The target was a bacterial molybdenum cofactor biosynthesis protein, and the sequence used may be only one of its domains. The binder was an antibody Fv, with a heavy chain variable domain (HC) and a light chain variable domain (LC). Every structure and every effect described here was computed, not measured: the effects are plausible predictions from a structural model and remain unverified.

Target sequence: MKIIKLEWRRLTQGGKTCDRCSDTGWEVRRAASELRKLGWEVLLEEIPLDEESLDQSNIILINGVPIEEILPGAQKSESCCASCGEMLGAPVMCRTVQYNGTTHEAIPASMIMEAAALCKEEFSE

Starting design, heavy chain then light chain: VH: EVQLVESGGGLVQPGGSLRLSCAASGFSIKVFQMHWVRQAPGKGLEWVASILYLVGRTSYADSVKGRFTISADTSKNTAYLQMNSLRAEDTAVYYCARYDYLGRAYWGQGTLVTVSS VL: DIQMTQSPSSLSASVGDRVTITCRASQSISYSLAWYQQKPGKAPKLLIYSANRLESGVPSRFSGSRSGTDFTLTISSLQPEDFATYYCQQSFTKPLTFGQGTKVEIK

Predicted starting complex, target first:
Amino acid sequence: MKIIKLEWRRLTQGGKTCDRCSDTGWEVRRAASELRKLGWEVLLEEIPLDEESLDQSNIILINGVPIEEILPGAQKSESCCASCGEMLGAPVMCRTVQYNGTTHEAIPASMIMEAAALCKEEFSE
Amino acid sequence: EVQLVESGGGLVQPGGSLRLSCAASGFSIKVFQMHWVRQAPGKGLEWVASILYLVGRTSYADSVKGRFTISADTSKNTAYLQMNSLRAEDTAVYYCARYDYLGRAYWGQGTLVTVSS
Amino acid sequence: DIQMTQSPSSLSASVGDRVTITCRASQSISYSLAWYQQKPGKAPKLLIYSANRLESGVPSRFSGSRSGTDFTLTISSLQPEDFATYYCQQSFTKPLTFGQGTKVEIK
């Protein structure tokens, strides 16, 4: 059985996440569900961040490693983030991931599943 | 406590080979990127190689590609740098470093490699 | 490859001075910038990560900032133990690259 830790970190304010980060949240939960259907054990953690940790917002980690380090040719990037800007009341640059010529503001479940499939088999219990 | 202990440095002739070891404790090298960074005497820092064991991916600086090989033995929690076809310009203190996902490097003490006739 | 241009290459300052060291990245690296202090014969020591976050155990006189591709390390009041060489490093993409260093000397 393949076991993975899937962690999603996102900015919150007043218990809410901006629309852009929320889109990733849906994709993360979908990826976890799909991996479990394939017989994987998925330990999913959704970590709320405050404004002081904005630089970590929308990071997805598999076994402690960001997916852009796992996916071949993926790169960190950033873009102007209107939804977080509205939530915080100031212009904000939010994290994106470039992969296969596309900049992803919300990380699709397919990328998460591809990254998980590339990982070496984790510890059996 | 996180510790990295490099070993295997020494004097070697041009064209020779040497294997450096980086014994890690306080964390698992399976889930961190392990790196080698070198510093020639009186010079700045130069990244050399990295291994991400989780996916079996290695990366090298252009100056060492084809000559150096980074590897890991997870049963010993140890990273290695096999250095072949050594040149005088490879003379440096070689540091092992652990990088986390925020780009924080935690360094060993370094091991000196001297390539001289 | 991302070039990190660090300035000045050296400076002389007195205890108590405010010291500012800059790095410019040749392209956007977001907040993926760290500052290291190195004393002779020692390994580099992390001071600042994510451009502006203070590492645990580092004195609060050290601070970092980002403006676009320009990054600054500030020592608000130089102490005798702060004489060292300082390096910036980007961790945005491989190959990882360092600035060439800034040697801080006592007047």

Residues were numbered sequentially along each chain, so these are not standard antibody numbers.

In the model, the starting design lay across two neighbouring parts of the target. HC covered a largely greasy area. HC Leu54 sat against target Asn63, Val65, Ile70 and Cys119, with its backbone hydrogen-bonded to the backbone of Lys120. HC Val55 rested on Ile70, Leu118 and Cys119, while HC Leu52 touched Val65 and Glu69. HC Arg57 hydrogen-bonded to the backbone of Glu69 and Ile70, and HC Gln33 to Glu69. From CDR-H3, HC Tyr101 covered Ile59, Leu61 and Pro66 and hydrogen-bonded to Gln56.

LC faced a more polar, charged surface. LC Arg53 formed a salt bridge with target Asp55 and hydrogen-bonded to the backbone of Glu52. LC Ser50 also reached Asp55, LC Ser32 bonded to Lys76, and LC Ser28, Ser30 and Arg66 all engaged Glu78. LC Phe92 lay on Lys76 and Ser77. This design was the first template.

## Trial 1: HC p.Gly56Ser + p.Tyr101Phe

This pair of mutations in CDR-H2 and CDR-H3 was computed to be highly unfavorable, and the template was kept. HC Gly56 had made only slight contact with target Lys120, whereas HC Tyr101 had combined a hydrogen bond to Gln56 with packing on Ile59, Leu61 and Pro66. The model did not settle on a trustworthy arrangement for the variant, so its new contacts could not be read. Phenylalanine keeps the aromatic ring but lacks the hydroxyl, so losing the bond to Gln56 may have contributed. Because the two mutations were made together, neither could be blamed alone.

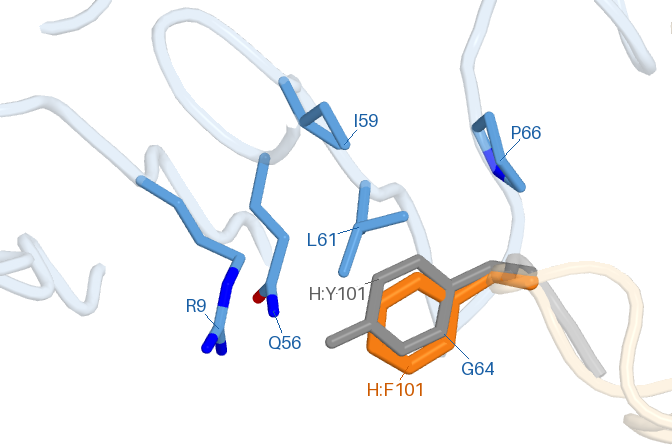
HC p.Tyr101Phe laid onto the template's pose, with the old side chain in gray, the new one in orange and target residues, including Gln56, Ile59, Leu61 and Pro66, in blue. Each close-up shows one of several predicted models, with close polar atoms joined by dashes; the text counts only contacts that most of the models share.

## Trial 2: HC p.Tyr101Asp

The modelled interaction got weaker with this single mutation, and the template stayed as it was. HC Asp101 formed a salt bridge with target Arg9 and still touched Leu61 and Pro66, but the hydrogen bond to Gln56 and the contact with Ile59 were gone. The likely reason is size and character: aspartate is small and charged, and the new salt bridge apparently did not make up for the lost aromatic surface.

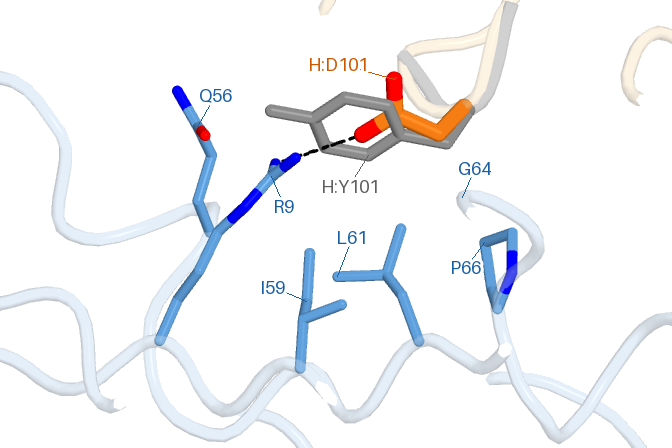
HC p.Tyr101Asp beside target residues Arg9, Gln56, Ile59, Leu61 and Pro66.

## Trial 3: HC p.Leu52Ile + p.Leu102Gly

Together, these mutations were predicted to weaken binding, and neither was carried forward. HC Leu52 had packed on target Val65 and Glu69; isoleucine kept only the Glu69 contact. HC Leu102 had lain against Gln56, and glycine, with no side chain, held no steady contact there. HC Gln33 also lost its hydrogen bond to Glu69. In exchange, HC Lys30 gained a salt bridge with target Glu121 and HC Tyr53 a hydrogen bond to the same residue. The loss of nonpolar contact probably outweighed these polar gains, though the trial could not show which mutation mattered more.

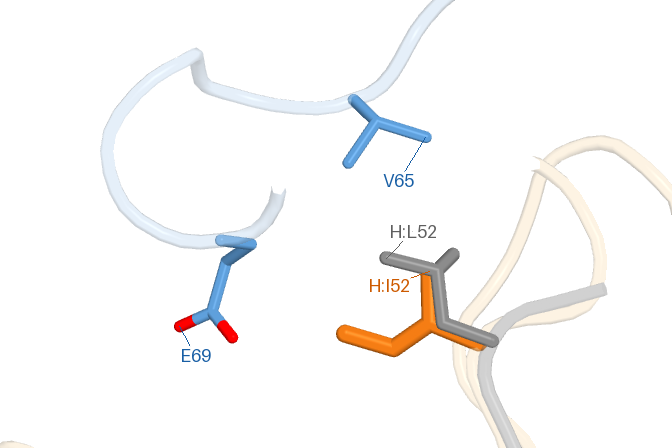
HC p.Leu52Ile beside target residues Val65 and Glu69.

## Trial 4: HC p.Val55Phe

Predicted affinity was much lower with phenylalanine here, so the template kept its valine. HC Val55, in CDR-H2, had rested on target Ile70, Leu118 and Cys119. No reliable placement emerged for the variant, which leaves the new contacts unknown. Phenylalanine is also nonpolar, so greasiness alone does not explain the result; its much larger side chain may simply have been too big for the space valine occupied.

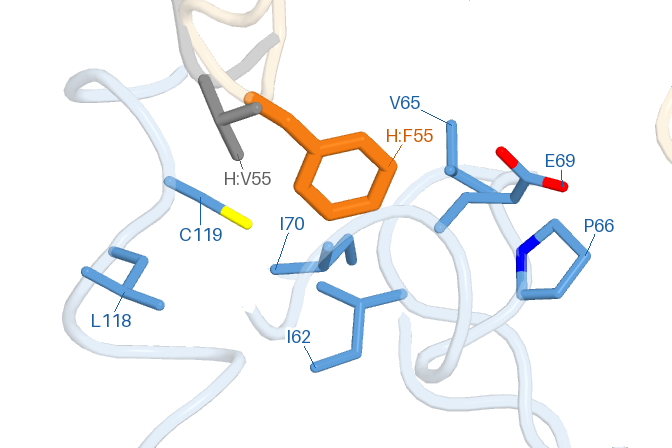
HC p.Val55Phe laid onto the template's pose, near target residues Ile70, Leu118 and Cys119.

## Trial 5: HC p.Tyr101His

Histidine at this CDR-H3 position was computed to be unfavorable, and tyrosine was retained. HC His101 hydrogen-bonded to target Arg9 and still packed on Ile59 and Pro66, but it gave up Leu61 and the bond to Gln56. LC contacts changed too: LC Tyr31 moved from Asp55 to Glu78, LC Ser50 lost its hydrogen bond to Asp55, and the backbone of LC Ser91 lost its bond to Lys76, while LC Phe92 picked up Gln75. Histidine's smaller ring probably covered the nonpolar patch less well than tyrosine, and the altered LC contacts may have added to the effect.

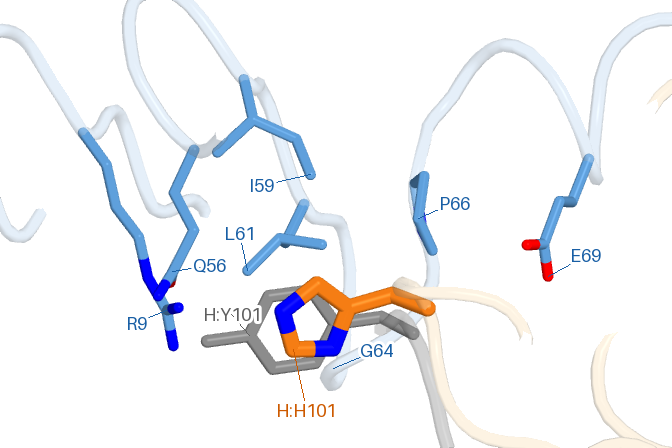
HC p.Tyr101His beside target residues Arg9, Gln56, Ile59, Leu61 and Pro66.

## Trial 6: LC p.Ser30Val

This CDR-L1 mutation was predicted to strengthen binding, and it was carried into the template. LC Ser30 had hydrogen-bonded to target Glu78; LC Val30 gave up that bond and packed against Ser77 and Glu78 instead. LC Phe92 gained contact with Gln75, while HC Leu52 lost its contact with Glu69 and the LC Ser91 backbone its bond to Lys76. The larger, nonpolar valine may have gained more from side-chain packing than serine did from one hydrogen bond.

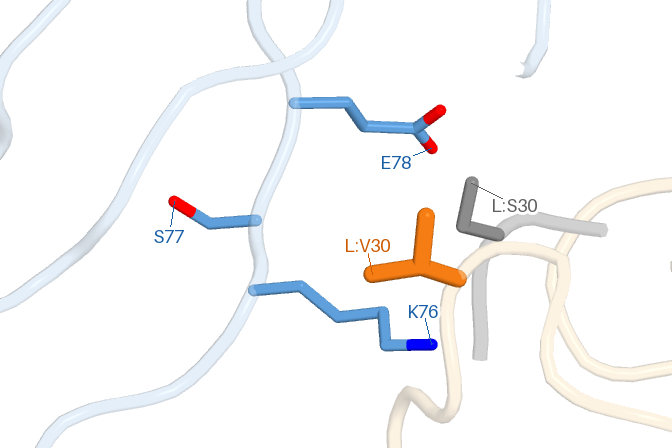
LC p.Ser30Val beside target residues Lys76, Ser77 and Glu78.

## Trial 7: LC p.Phe92Gln

With glutamine in CDR-L3, the modelled interaction got stronger, and the mutation joined p.Ser30Val in the template. LC Phe92 had packed on target Gln75 and Lys76. LC Gln92 kept contact with Lys76 and used its side chain to hydrogen-bond to that residue's backbone. A polar side chain probably suited this polar stretch better than an aromatic ring that could offer only packing.

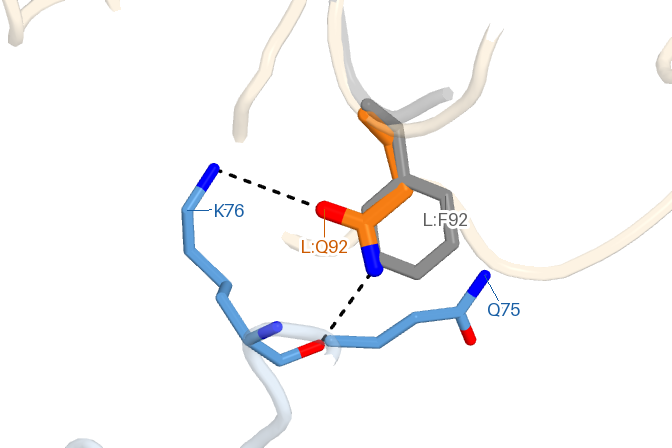
LC p.Phe92Gln beside target residues Gln75 and Lys76.

## Trial 8: HC p.Arg57His

The change was predicted to weaken binding, so HC Arg57 remained in the template. Its side chain had hydrogen-bonded to the backbone of target Glu69 and Ile70. HC His57 made only marginal contact with those two residues and formed neither bond. Histidine is shorter than arginine, which may be why it could not replace them.

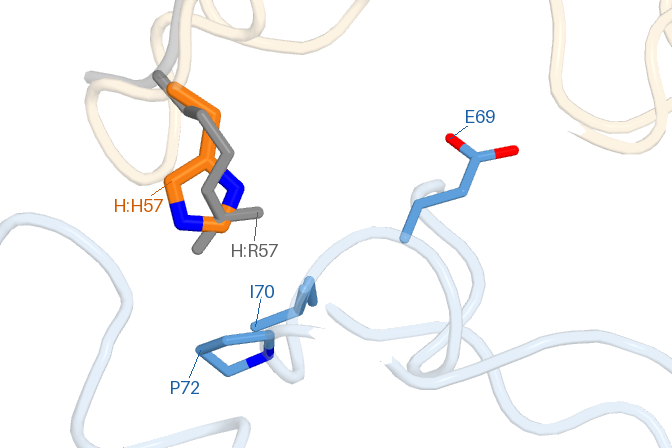
HC p.Arg57His beside target residues Glu69, Ile70 and Pro72.

## Trial 9: HC p.Lys30Arg

Predicted affinity was essentially unchanged, and lysine stayed in the template. HC Lys30, in CDR-H1, had packed on target Phe123, whereas HC Arg30 only grazed Glu122. Both side chains are long and positively charged, and neither made extensive contact, so a neutral result was unsurprising.

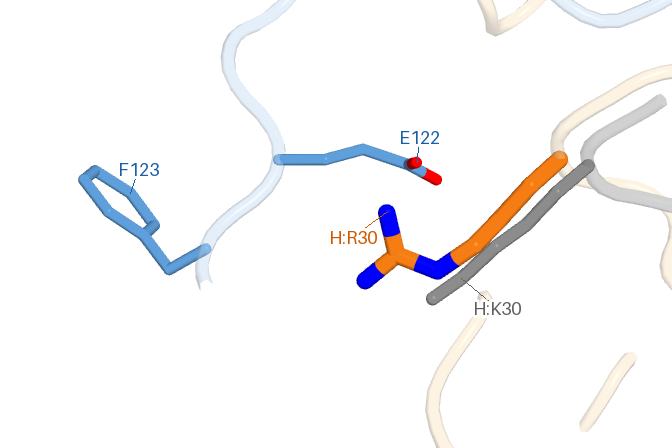
HC p.Lys30Arg beside target residues Glu122 and Phe123.

## Trial 10: LC p.Val30Gln

Replacing the valine adopted in trial 6 was computed to be unfavorable, and LC Val30 was kept. In the current template it packed on target Lys76, Ser77 and Glu78; LC Gln30 touched only Glu78. LC Tyr31 also lost its packing on Asp55 and LC Thr93 its hydrogen bond to Gln75, although HC Leu52 regained Glu69. Glutamine is larger than valine but polar, so nonpolar character, not size alone, seems to have been useful at this position.

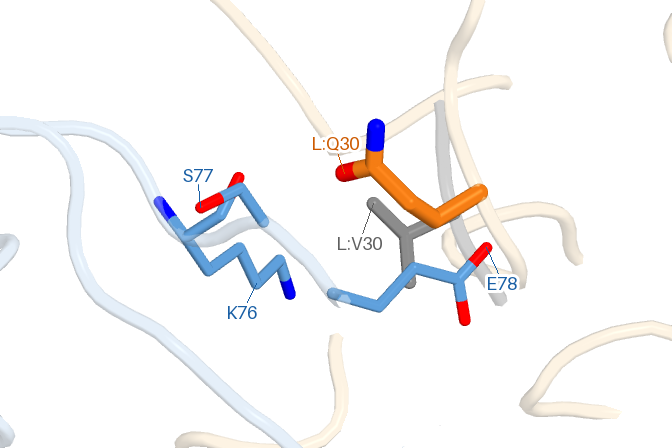
LC p.Val30Gln beside target residues Lys76, Ser77 and Glu78.

## Trial 11: LC p.Thr93Ala

This CDR-L3 mutation left the modelled interaction about as strong as before, and the template was not changed. LC Thr93 had hydrogen-bonded to target Gln75, while LC Ala93 held no steady contact. That bond therefore appeared to contribute little.

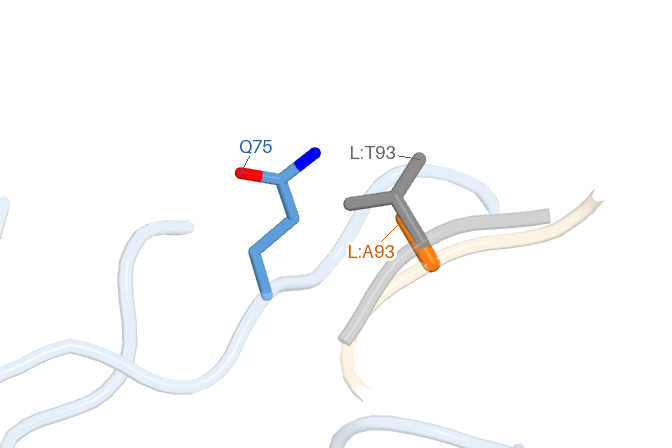
LC p.Thr93Ala beside target residue Gln75.

## Trial 12: HC p.Tyr101Asp

Tested again, now with LC Val30 and LC Gln92 in place, aspartate was predicted to weaken binding greatly, and HC Tyr101 stayed. In this template the tyrosine hydrogen-bonded to both target Arg9 and Gln56 while packing on Ile59, Leu61 and Pro66. HC Asp101 again formed a salt bridge with Arg9 and kept Leu61 and Pro66, but lost Gln56 and Ile59. This time the whole binder also shifted on the target, and HC Leu54 lost its contact with Ile70. As in trial 2, one salt bridge seemed a poor substitute for a broad aromatic side chain.

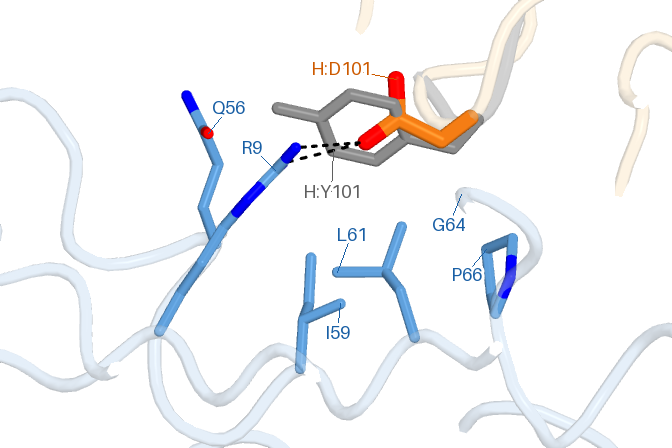
HC p.Tyr101Asp in the current template, beside target residues Arg9, Gln56, Ile59, Leu61 and Pro66.

## Trial 13: LC p.Arg53Glu

This charge reversal in CDR-L2 was computed to be strongly unfavorable, and arginine was retained. LC Arg53 had paired with target Asp55 and hydrogen-bonded to the backbone of Glu52. LC Glu53 lost both interactions and placed a negative charge close to Asp55, so repulsion between like charges is the likely cause. HC Tyr101 also lost its contact with Ile59.

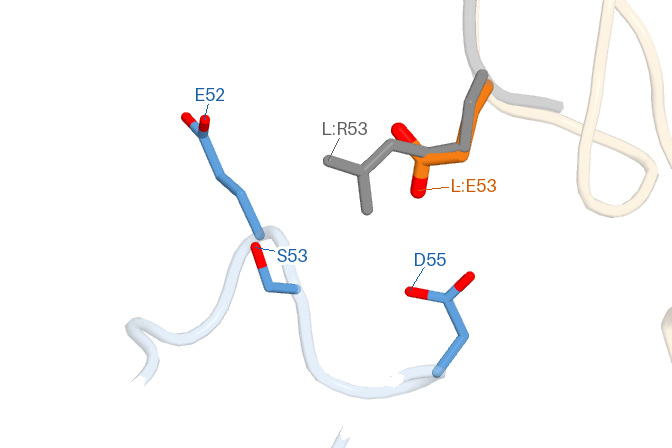
LC p.Arg53Glu beside target residues Glu52, Ser53 and Asp55.

## Trial 14: HC p.Val31Asn + p.Gln33Ser

The CDR-H1 pair was predicted to strengthen binding, and both mutations entered the template. HC Val31 had barely met target Asn63 and Val65, and HC Asn31 made similarly light contact with Asn63, Gly64 and Val65. HC Gln33 had hydrogen-bonded to Glu69; HC Ser33 had no steady partner. Elsewhere, HC Leu52 gained packing on Glu69 and HC Tyr101 on Arg9. These gains may have helped, but the direct contacts do not fully explain the improvement, and the trial could not separate the two mutations.

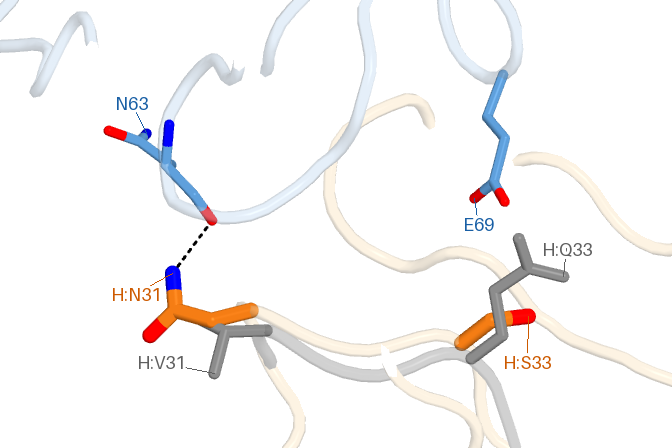
HC p.Val31Asn + p.Gln33Ser beside target residues Asn63 and Glu69.

## The final design

The best design overall was the template after trial 14, carrying LC p.Ser30Val, LC p.Phe92Gln, HC p.Val31Asn and HC p.Gln33Ser. Its predicted affinity was much higher than that of the starting design, and the model was confident in its interface.

Final design, heavy chain then light chain: VH: EVQLVESGGGLVQPGGSLRLSCAASGFSIKNFSMHWVRQAPGKGLEWVASILYLVGRTSYADSVKGRFTISADTSKNTAYLQMNSLRAEDTAVYYCARYDYLGRAYWGQGTLVTVSS VL: DIQMTQSPSSLSASVGDRVTITCRASQSIVYSLAWYQQKPGKAPKLLIYSANRLESGVPSRFSGSRSGTDFTLTISSLQPEDFATYYCQQSQTKPLTFGQGTKVEIK

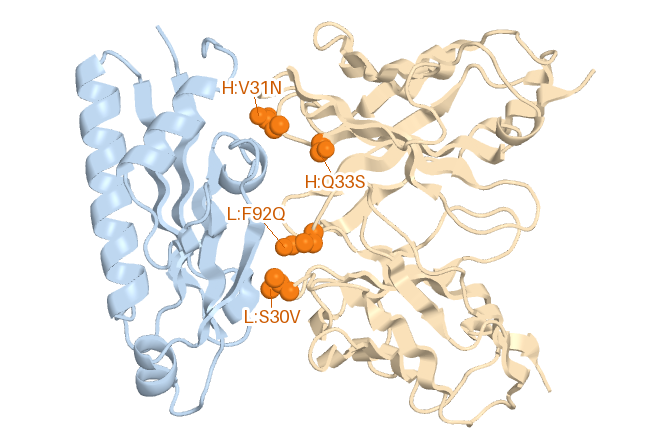
The whole final complex, with the target in pale blue, the binder in pale orange and the side chains that differ from the start as orange spheres.

## What this target wants from a binder

On the HC side, the predictions favored a broad aromatic side chain that can also hydrogen-bond at position 101, facing target Arg9, Gln56, Ile59, Leu61 and Pro66. Tyrosine filled that role; aspartate did worse twice and histidine once, while phenylalanine failed only in company with HC p.Gly56Ser. Position 55 favored compact, nonpolar valine over bulky phenylalanine against Ile70, Leu118 and Cys119. Position 57 favored arginine, whose side chain could reach the backbone of Glu69 and Ile70. Leucines at 52 and 102 looked worth keeping, though they were only tested together. HC Leu54 made many contacts but was never varied.

On the LC side, position 53 called for a positive charge opposite Asp55, and a negative one was best avoided. Position 30 favored nonpolar valine over serine or glutamine, even beside charged Glu78, while position 92 favored polar glutamine over phenylalanine at Lys76. Nearby positions on this surface thus wanted different chemistry.

HC position 30 accepted either lysine or arginine, and LC position 93 accepted the loss of its hydrogen bond, so both seemed to offer little leverage. Asparagine at HC 31 with serine at HC 33 was favored as a pair, with the share of each unresolved. Overall, the predictions favored keeping the nonpolar HC contacts and the LC Arg53 charge pair, and not trading broad packing for a single new polar contact.